The target was an anti-sigma factor antagonist from Actinomycetes.

Target sequence: MIEFTNETLANGVGVIRPVGRLNMVSAPHLGANIDALISDGTVRLVVDLAGTDFIDSSGLGALITGLKKTRQAGGDLRLANPTAQITAVLEMTNLNKVLQPVATVDGAY

Starting minibinder sequence: PPRPLTRIEVALLGNLPEEHREVARALRRLVRAGASLAEIRAAARSYRRRMNARGFGMRITIIEDIELGPDVVARVIVERAQ

All structures and binding outcomes described here were predicted by computer, and none was measured.

## Variant 1: position 11

The first mutation was A to I at position 11 of the binder, in strand 1, where alanine only grazed the target's M92 and T93. The variant ranked about the same as the starting design and was not kept. Isoleucine rested against target T93, so there seemed to be room for a larger side chain but little reward for it.

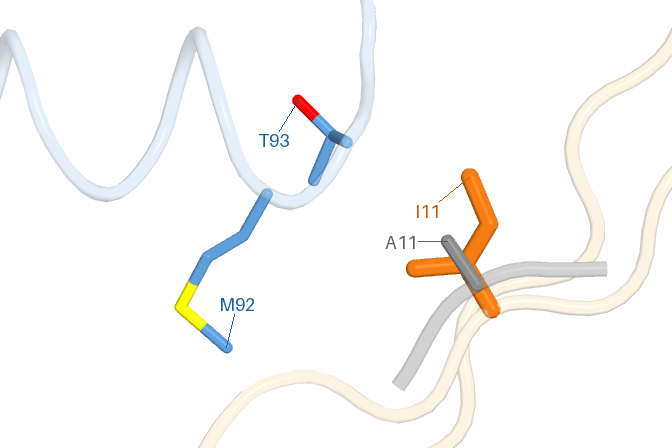
A to I at position 11, with the old side chain in gray, the new one in orange, and target M92 and T93 in blue. Each close-up shows one of several predicted models, with close polar atoms joined by dashes; only those that persist from model to model count as bonds in the text.

## Variant 2: position 13

L to D at position 13 replaced a strand 1 leucine that lay against target D56, V89 and M92. This variant was predicted to bind more weakly than the start. Of those three partners, aspartate kept only M92. It probably gave up nonpolar packing while bringing a negative charge near the target's D56.

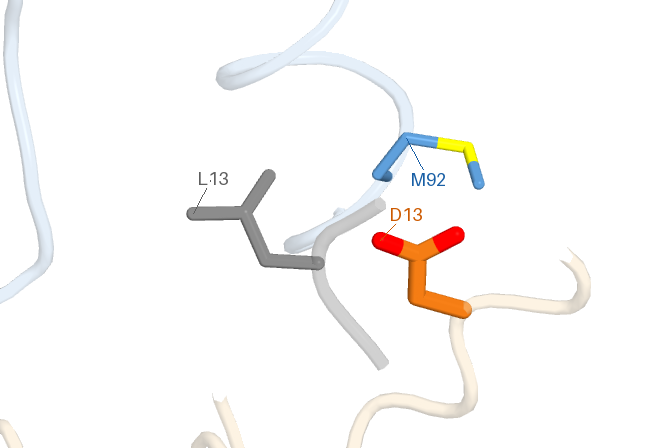
L to D at position 13 beside target M92, with the old binder laid onto the new pose.

## Variant 3: position 77

In strand 4, I to N at position 77 changed a residue that packed against target S57 and T93. The variant came out behind in the prediction. Asparagine formed a hydrogen bond to S57 but left T93, and among several shifts elsewhere, binder T61 lost its own bond to S57. The new polar contact apparently did not make up for the lost packing.

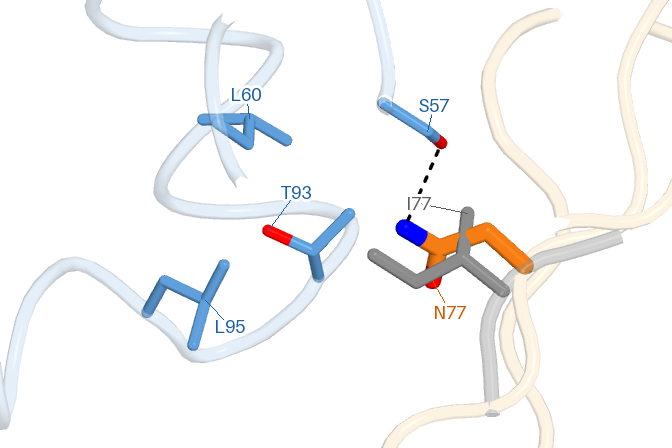
I to N at position 77, with target S57, L60, T93 and L95.

## Variant 4: positions 13 and 67

L to E at position 13 was paired with E to Q at position 67. The leucine touched target D56, V89 and M92, while the glutamate, in strand 3, had no steady partner on the target. The pair ranked far worse, and the binder could not be placed reliably. A negative charge at position 13 was again a plausible cause, although the two mutations were not separated.

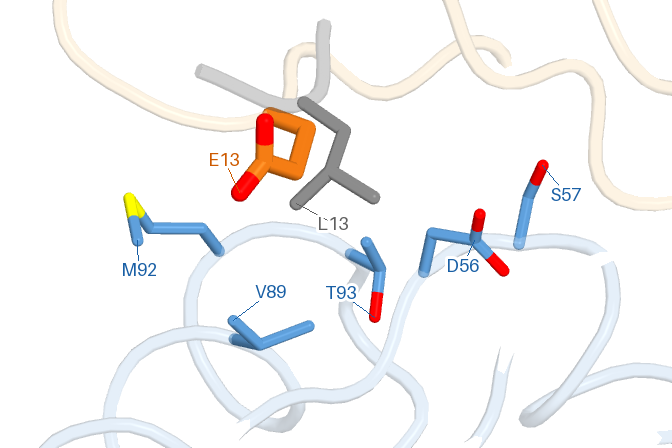
L to E at position 13, with target D56, S57, V89, M92 and T93.

## Variant 5: position 79

E to N at position 79 altered a strand 4 glutamate that hydrogen-bonded to the side chain and backbone of target S57, close to the like charge of target D56. The mutation was predicted to weaken binding. Asparagine kept both bonds and removed the charge, so the local contacts did not explain the result. Farther away, binder L68 lost contact with target V98, perhaps because the shorter side chain shifted how the binder sat.

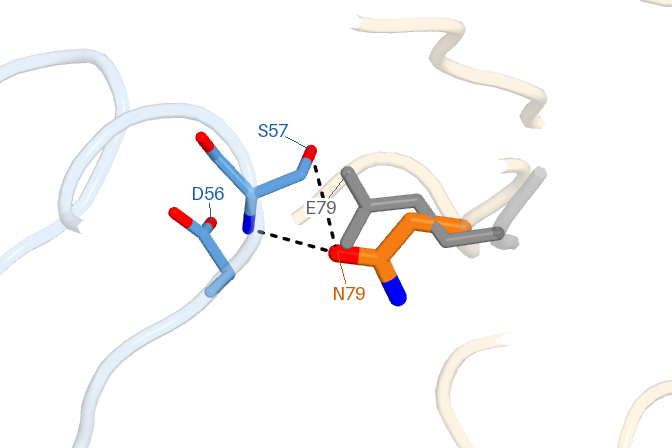
E to N at position 79, with target D56 and S57.

## Variant 6: position 51

M to A at position 51 shortened a helix 2 residue that made no consistent contact with the target. The variant came out ahead in the prediction and became the best design so far. Alanine had no steady target contact either, yet binder D65 now touched target K68, and binder I66 reached target L95 and V98. The effect was presumably indirect, possibly a change in how the helix supported the strands.

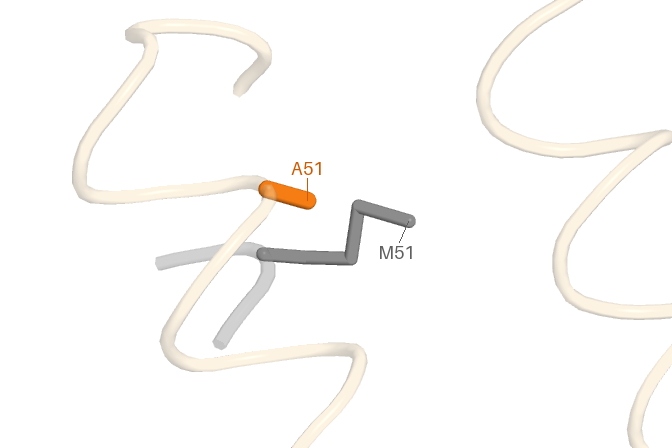
M to A at position 51, with no target residue near enough to be drawn.

## Variant 7: position 63

With binder A51 carried forward, I to W at position 63 enlarged a strand 2 residue that sat against L60, G61 and I64 on a target helix. The variant was predicted to bind far more weakly than the best design so far. Tryptophan touched target S57, L60, G61 and L95, while binder T61 lost its hold on S57 and binder D65 its packing against target K68. The bulky ring probably pushed its neighbors away from the helix.

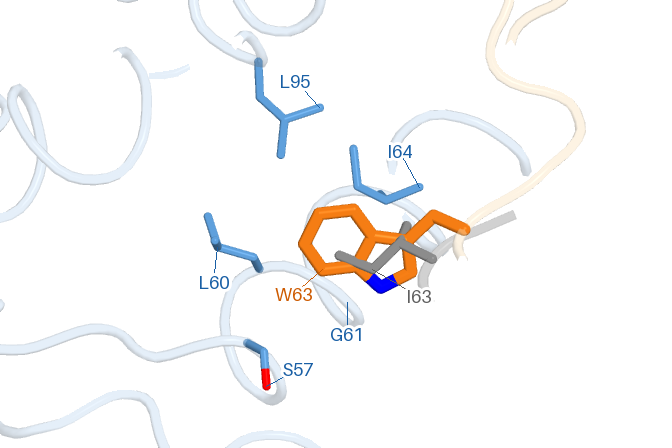
I to W at position 63, with target S57, L60, G61, I64 and L95.

## Variant 8: position 13

L to K at position 13 put a positive charge where leucine met target D56, V89 and M92. It ranked far worse, and no dependable bound arrangement emerged. Lysine might have been expected to pair with D56, but charges of both signs had now fared poorly here. The likely problem was the cost of taking a charged group out of water beside the nonpolar V89 and M92.

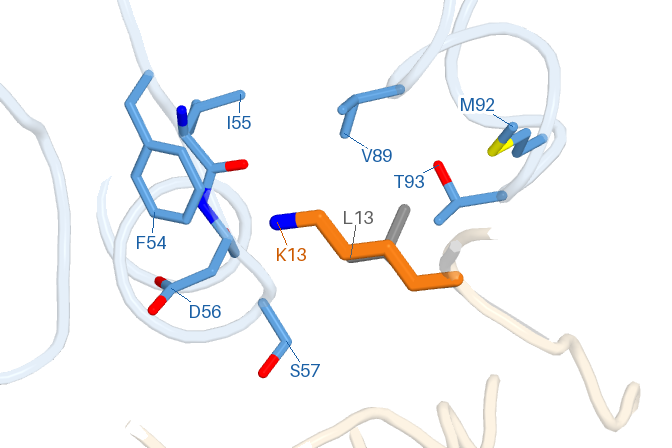
L to K at position 13, laid onto the earlier design's pose, with target residues including F54, D56, V89 and M92.

## Variant 9: positions 63 and 75

This variant combined I to H at position 63 with R to H at position 75. The isoleucine contacted target L60, G61 and I64, and the arginine, in strand 4, hydrogen-bonded to the backbone of target T93 and N94. Together the mutations were predicted to weaken binding.

Binder H63 bonded to the backbone of target S57 and kept I64, but lost L60 and G61. Binder H75 kept the T93 bond and touched target L95, while the salt bridge from binder D65 to target K68 disappeared. Poorer nonpolar packing on the helix may have mattered, though neither mutation was tested alone.

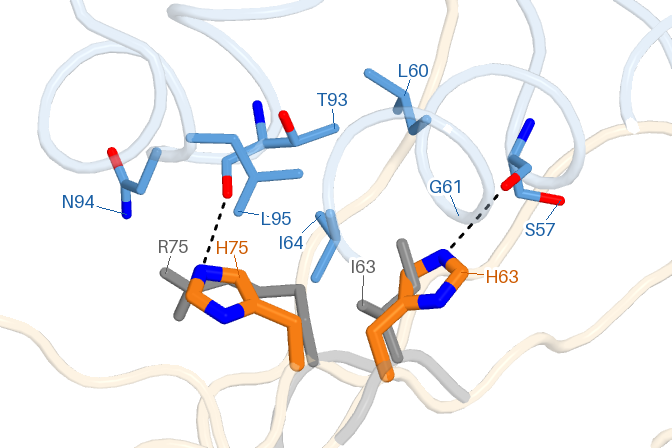
I to H at position 63 and R to H at position 75, with target S57, L60, G61, I64, T93, N94 and L95.

## Variant 10: position 61

T to D at position 61 changed a strand 2 threonine that both touched and hydrogen-bonded to target S57. Predicted binding was essentially unchanged, and threonine stayed. Aspartate preserved both contacts, and binder R59 gained a hydrogen bond to target S58. Either small polar side chain seemed able to serve as a partner for S57.

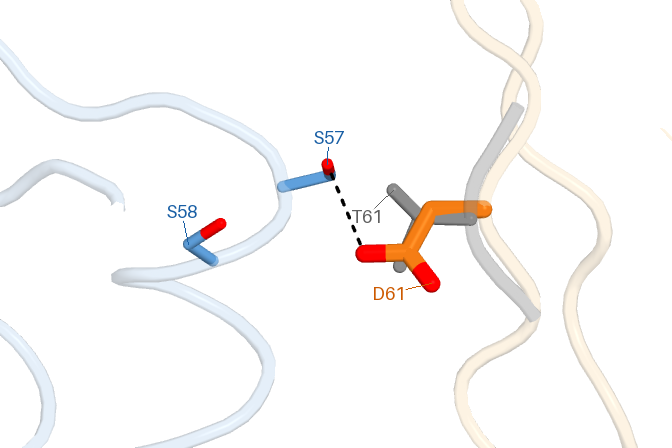
T to D at position 61, with target S57 and S58.

## Variant 11: position 79

E to S at position 79 shortened the side chain that hydrogen-bonded to target S57 near target D56. The variant came out far behind in the prediction, with a placement too uncertain for contacts to be read. Serine may have been too short to keep the bonding to S57 that glutamate and asparagine both managed.

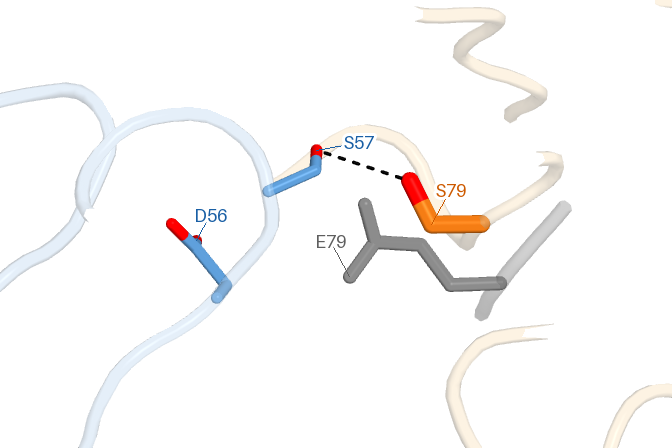
E to S at position 79, with target D56 and S57.

## Variant 12: positions 68 and 75

L to D at position 68 came together with R to K at position 75. The leucine, in strand 3, lay against target K97 and V98, and the arginine bonded to the backbone of target T93 and N94. This variant was predicted to bind far more tightly and became the best design so far, carrying both mutations forward.

Binder D68 still touched V98, while binder K75 kept the T93 bond and leaned on target L95. An acidic residue near the target's K97 plausibly improved the match of charges. However, the contacts did not clearly explain so large a gain, and neither mutation could be credited alone.

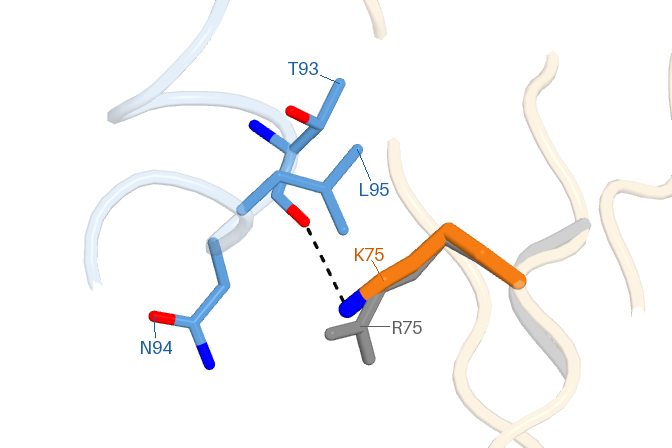
R to K at position 75, with target T93, N94 and L95.

## Variant 13: positions 12 and 79

L to I at position 12 was combined with E to F at position 79. The strand 1 leucine only brushed target M92, whereas the glutamate hydrogen-bonded to target S57. The variant ranked far worse than the best design so far and gave no trustworthy complex. A phenylalanine side chain could not supply that hydrogen bond, making it the likelier cause, though position 12 may have contributed.

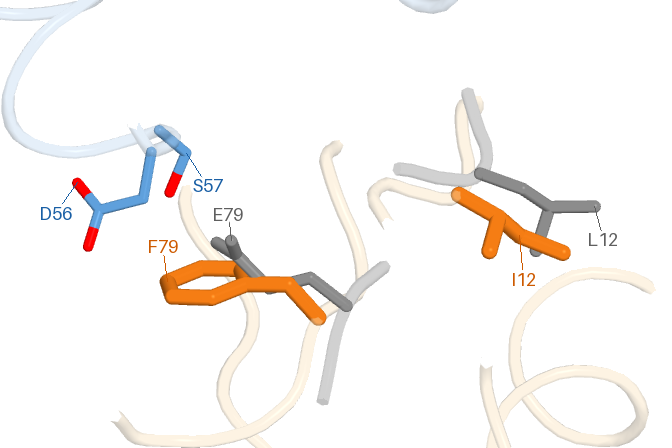
E to F at position 79 and L to I at position 12, with target D56 and S57.

## Variant 14: position 13

L to N at position 13 placed a neutral amide where leucine contacted target D56, V89 and M92. The variant came out about level in the prediction and was not kept. Asparagine packed only against V89, and binder E79 gained a bond to the backbone of target S57. This suggested that charge, more than lost packing, had hurt the earlier variants at this position, although they were made in different backgrounds.

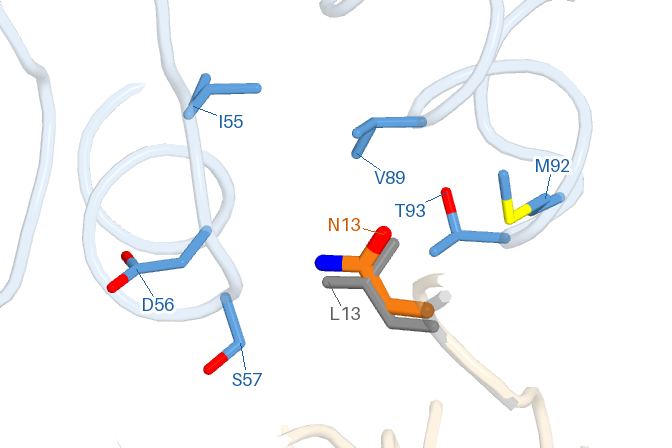
L to N at position 13, with target I55, D56, S57, V89, M92 and T93.

## Variant 15: position 75

K to V at position 75 removed the lysine that bonded to the backbone of target T93 and touched target L95. The ranking hardly moved, and lysine stayed. Valine only skimmed those two residues, binder E9 gained a hydrogen bond to target N94, and binder D65 stopped packing against target K68. The lysine's contacts therefore seemed dispensable, or were offset by the new bond.

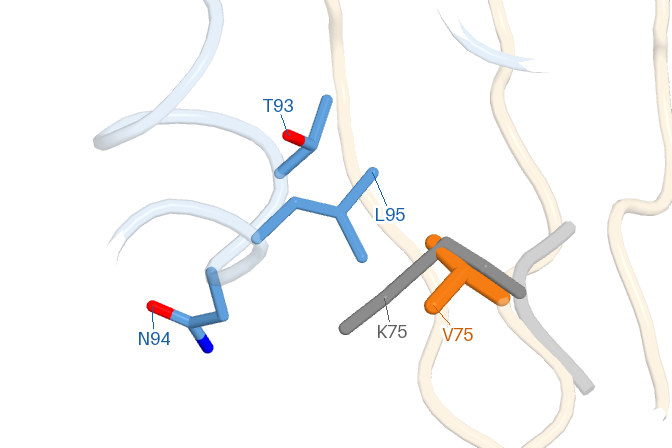
K to V at position 75, with target T93, N94 and L95.

## Variant 16: positions 63 and 79

I to T at position 63 accompanied E to H at position 79. The isoleucine covered target L60, G61 and I64, and the glutamate bonded to target S57. The pair was predicted to weaken binding greatly, leaving the binder's position unresolved. Both sites had been sensitive to single mutations, so reduced packing, disturbed hydrogen bonding or both could have been responsible.

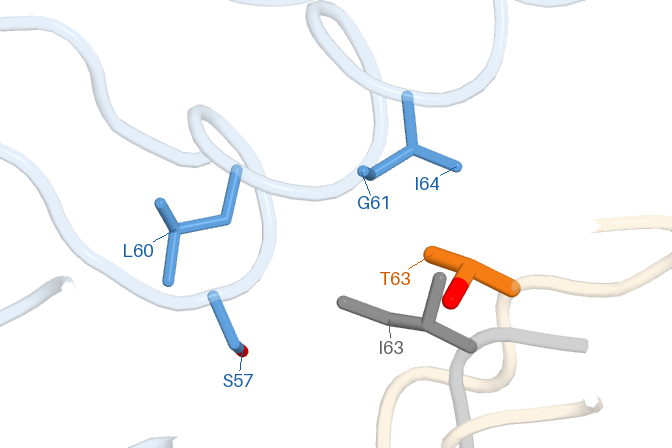
I to T at position 63, with target S57, L60, G61 and I64.

## Variant 17: position 13

L to I at position 13 swapped the leucine against target D56, V89 and M92 for its isomer. The variant ranked better and became the best design so far. Isoleucine kept D56 and V89 and traded M92 for target T93, while binder E79 gained a bond to the backbone of target S57. That bond had also appeared with asparagine at position 13 without a net gain, so the advantage probably involved the fit of a nonpolar side chain branched closer to the backbone.

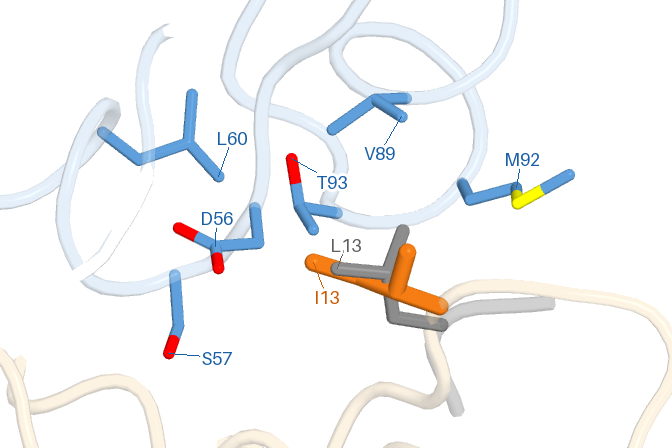
L to I at position 13, with target D56, S57, L60, V89, M92 and T93.

## Variant 18: position 77

I to V at position 77 trimmed one carbon from a side chain that rested on target S57. Predicted binding stayed about the same, and isoleucine was retained. Valine made the same contact. Set beside the earlier asparagine at this site, it suggested that nonpolar character mattered more than exact size.

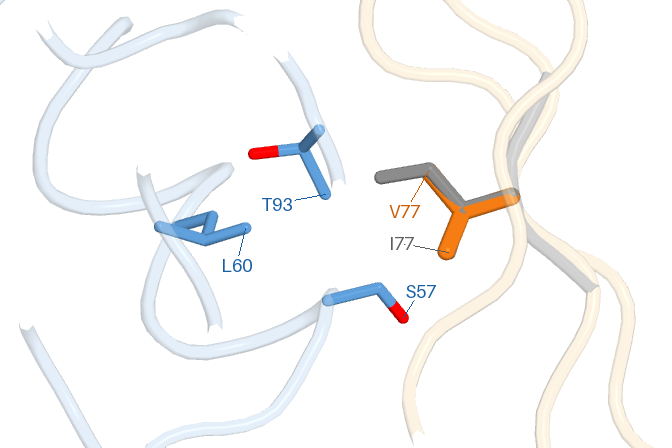
I to V at position 77, with target S57, L60 and T93.

## Variant 19: positions 9 and 11

E to I at position 9 and A to G at position 11 both fell in strand 1. The glutamate made glancing contact with target N94, and the alanine by now packed against target T93. In the prediction, this variant came out far behind. Neither new residue held a steady target contact. Glycine may have cost packing and loosened the strand, but its effect could not be separated from the loss of the glutamate.

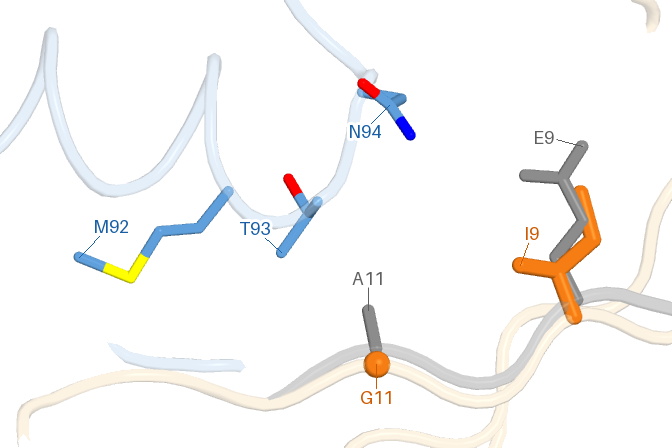
A to G at position 11 and E to I at position 9, with target M92, T93 and N94.

## The best design and its interface

Variant 17 was the best design overall. It carried L to I at position 13, M to A at position 51, L to D at position 68 and R to K at position 75. It ranked far better than the start, and its interface was predicted with confidence.

Final sequence: PPRPLTRIEVALIGNLPEEHREVARALRRLVRAGASLAEIRAAARSYRRRANARGFGMRITIIEDIEDGPDVVAKVIVERAQ

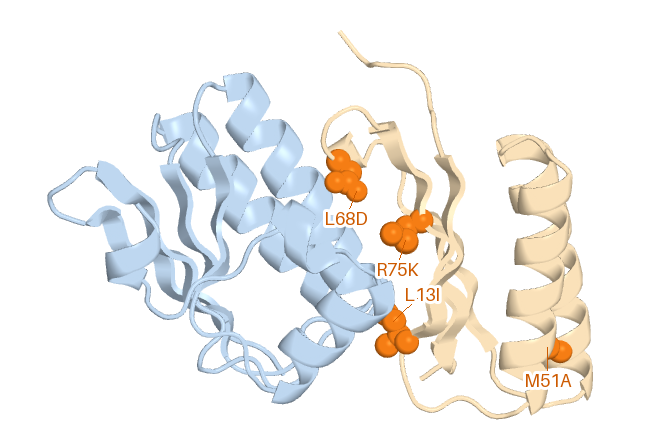
The whole final complex, with the target in pale blue, the binder in pale orange, and side chains that differ from the start as orange spheres.

The predictions favored medium-sized nonpolar side chains at three binder positions: isoleucine at 63 against target L60, G61 and I64, isoleucine at 13 against target D56, V89 and T93, and isoleucine or valine at 77 against target S57. They also favored hydrogen-bonding partners for S57, with glutamate at binder position 79 despite the nearby like charge, and threonine or aspartate at 61.

Around these, the final model placed binder I66 against target I64, L95 and V98, and showed salt bridges from binder R59, D65 and D68 to target D56, K68 and K97, respectively. Positions 59, 65 and 66 were never varied, so their preferences remained untested. Binder D68 and K75 were favored as a pair, although valine did about as well at 75, and alanine at 51 helped without a steady target contact.

The predictions disfavored a charge at binder position 13, tryptophan at 63, asparagine at 77 and every replacement tried at 79. Polar residues at 63 and glycine at 11 also looked worth avoiding, though they were seen only alongside other mutations.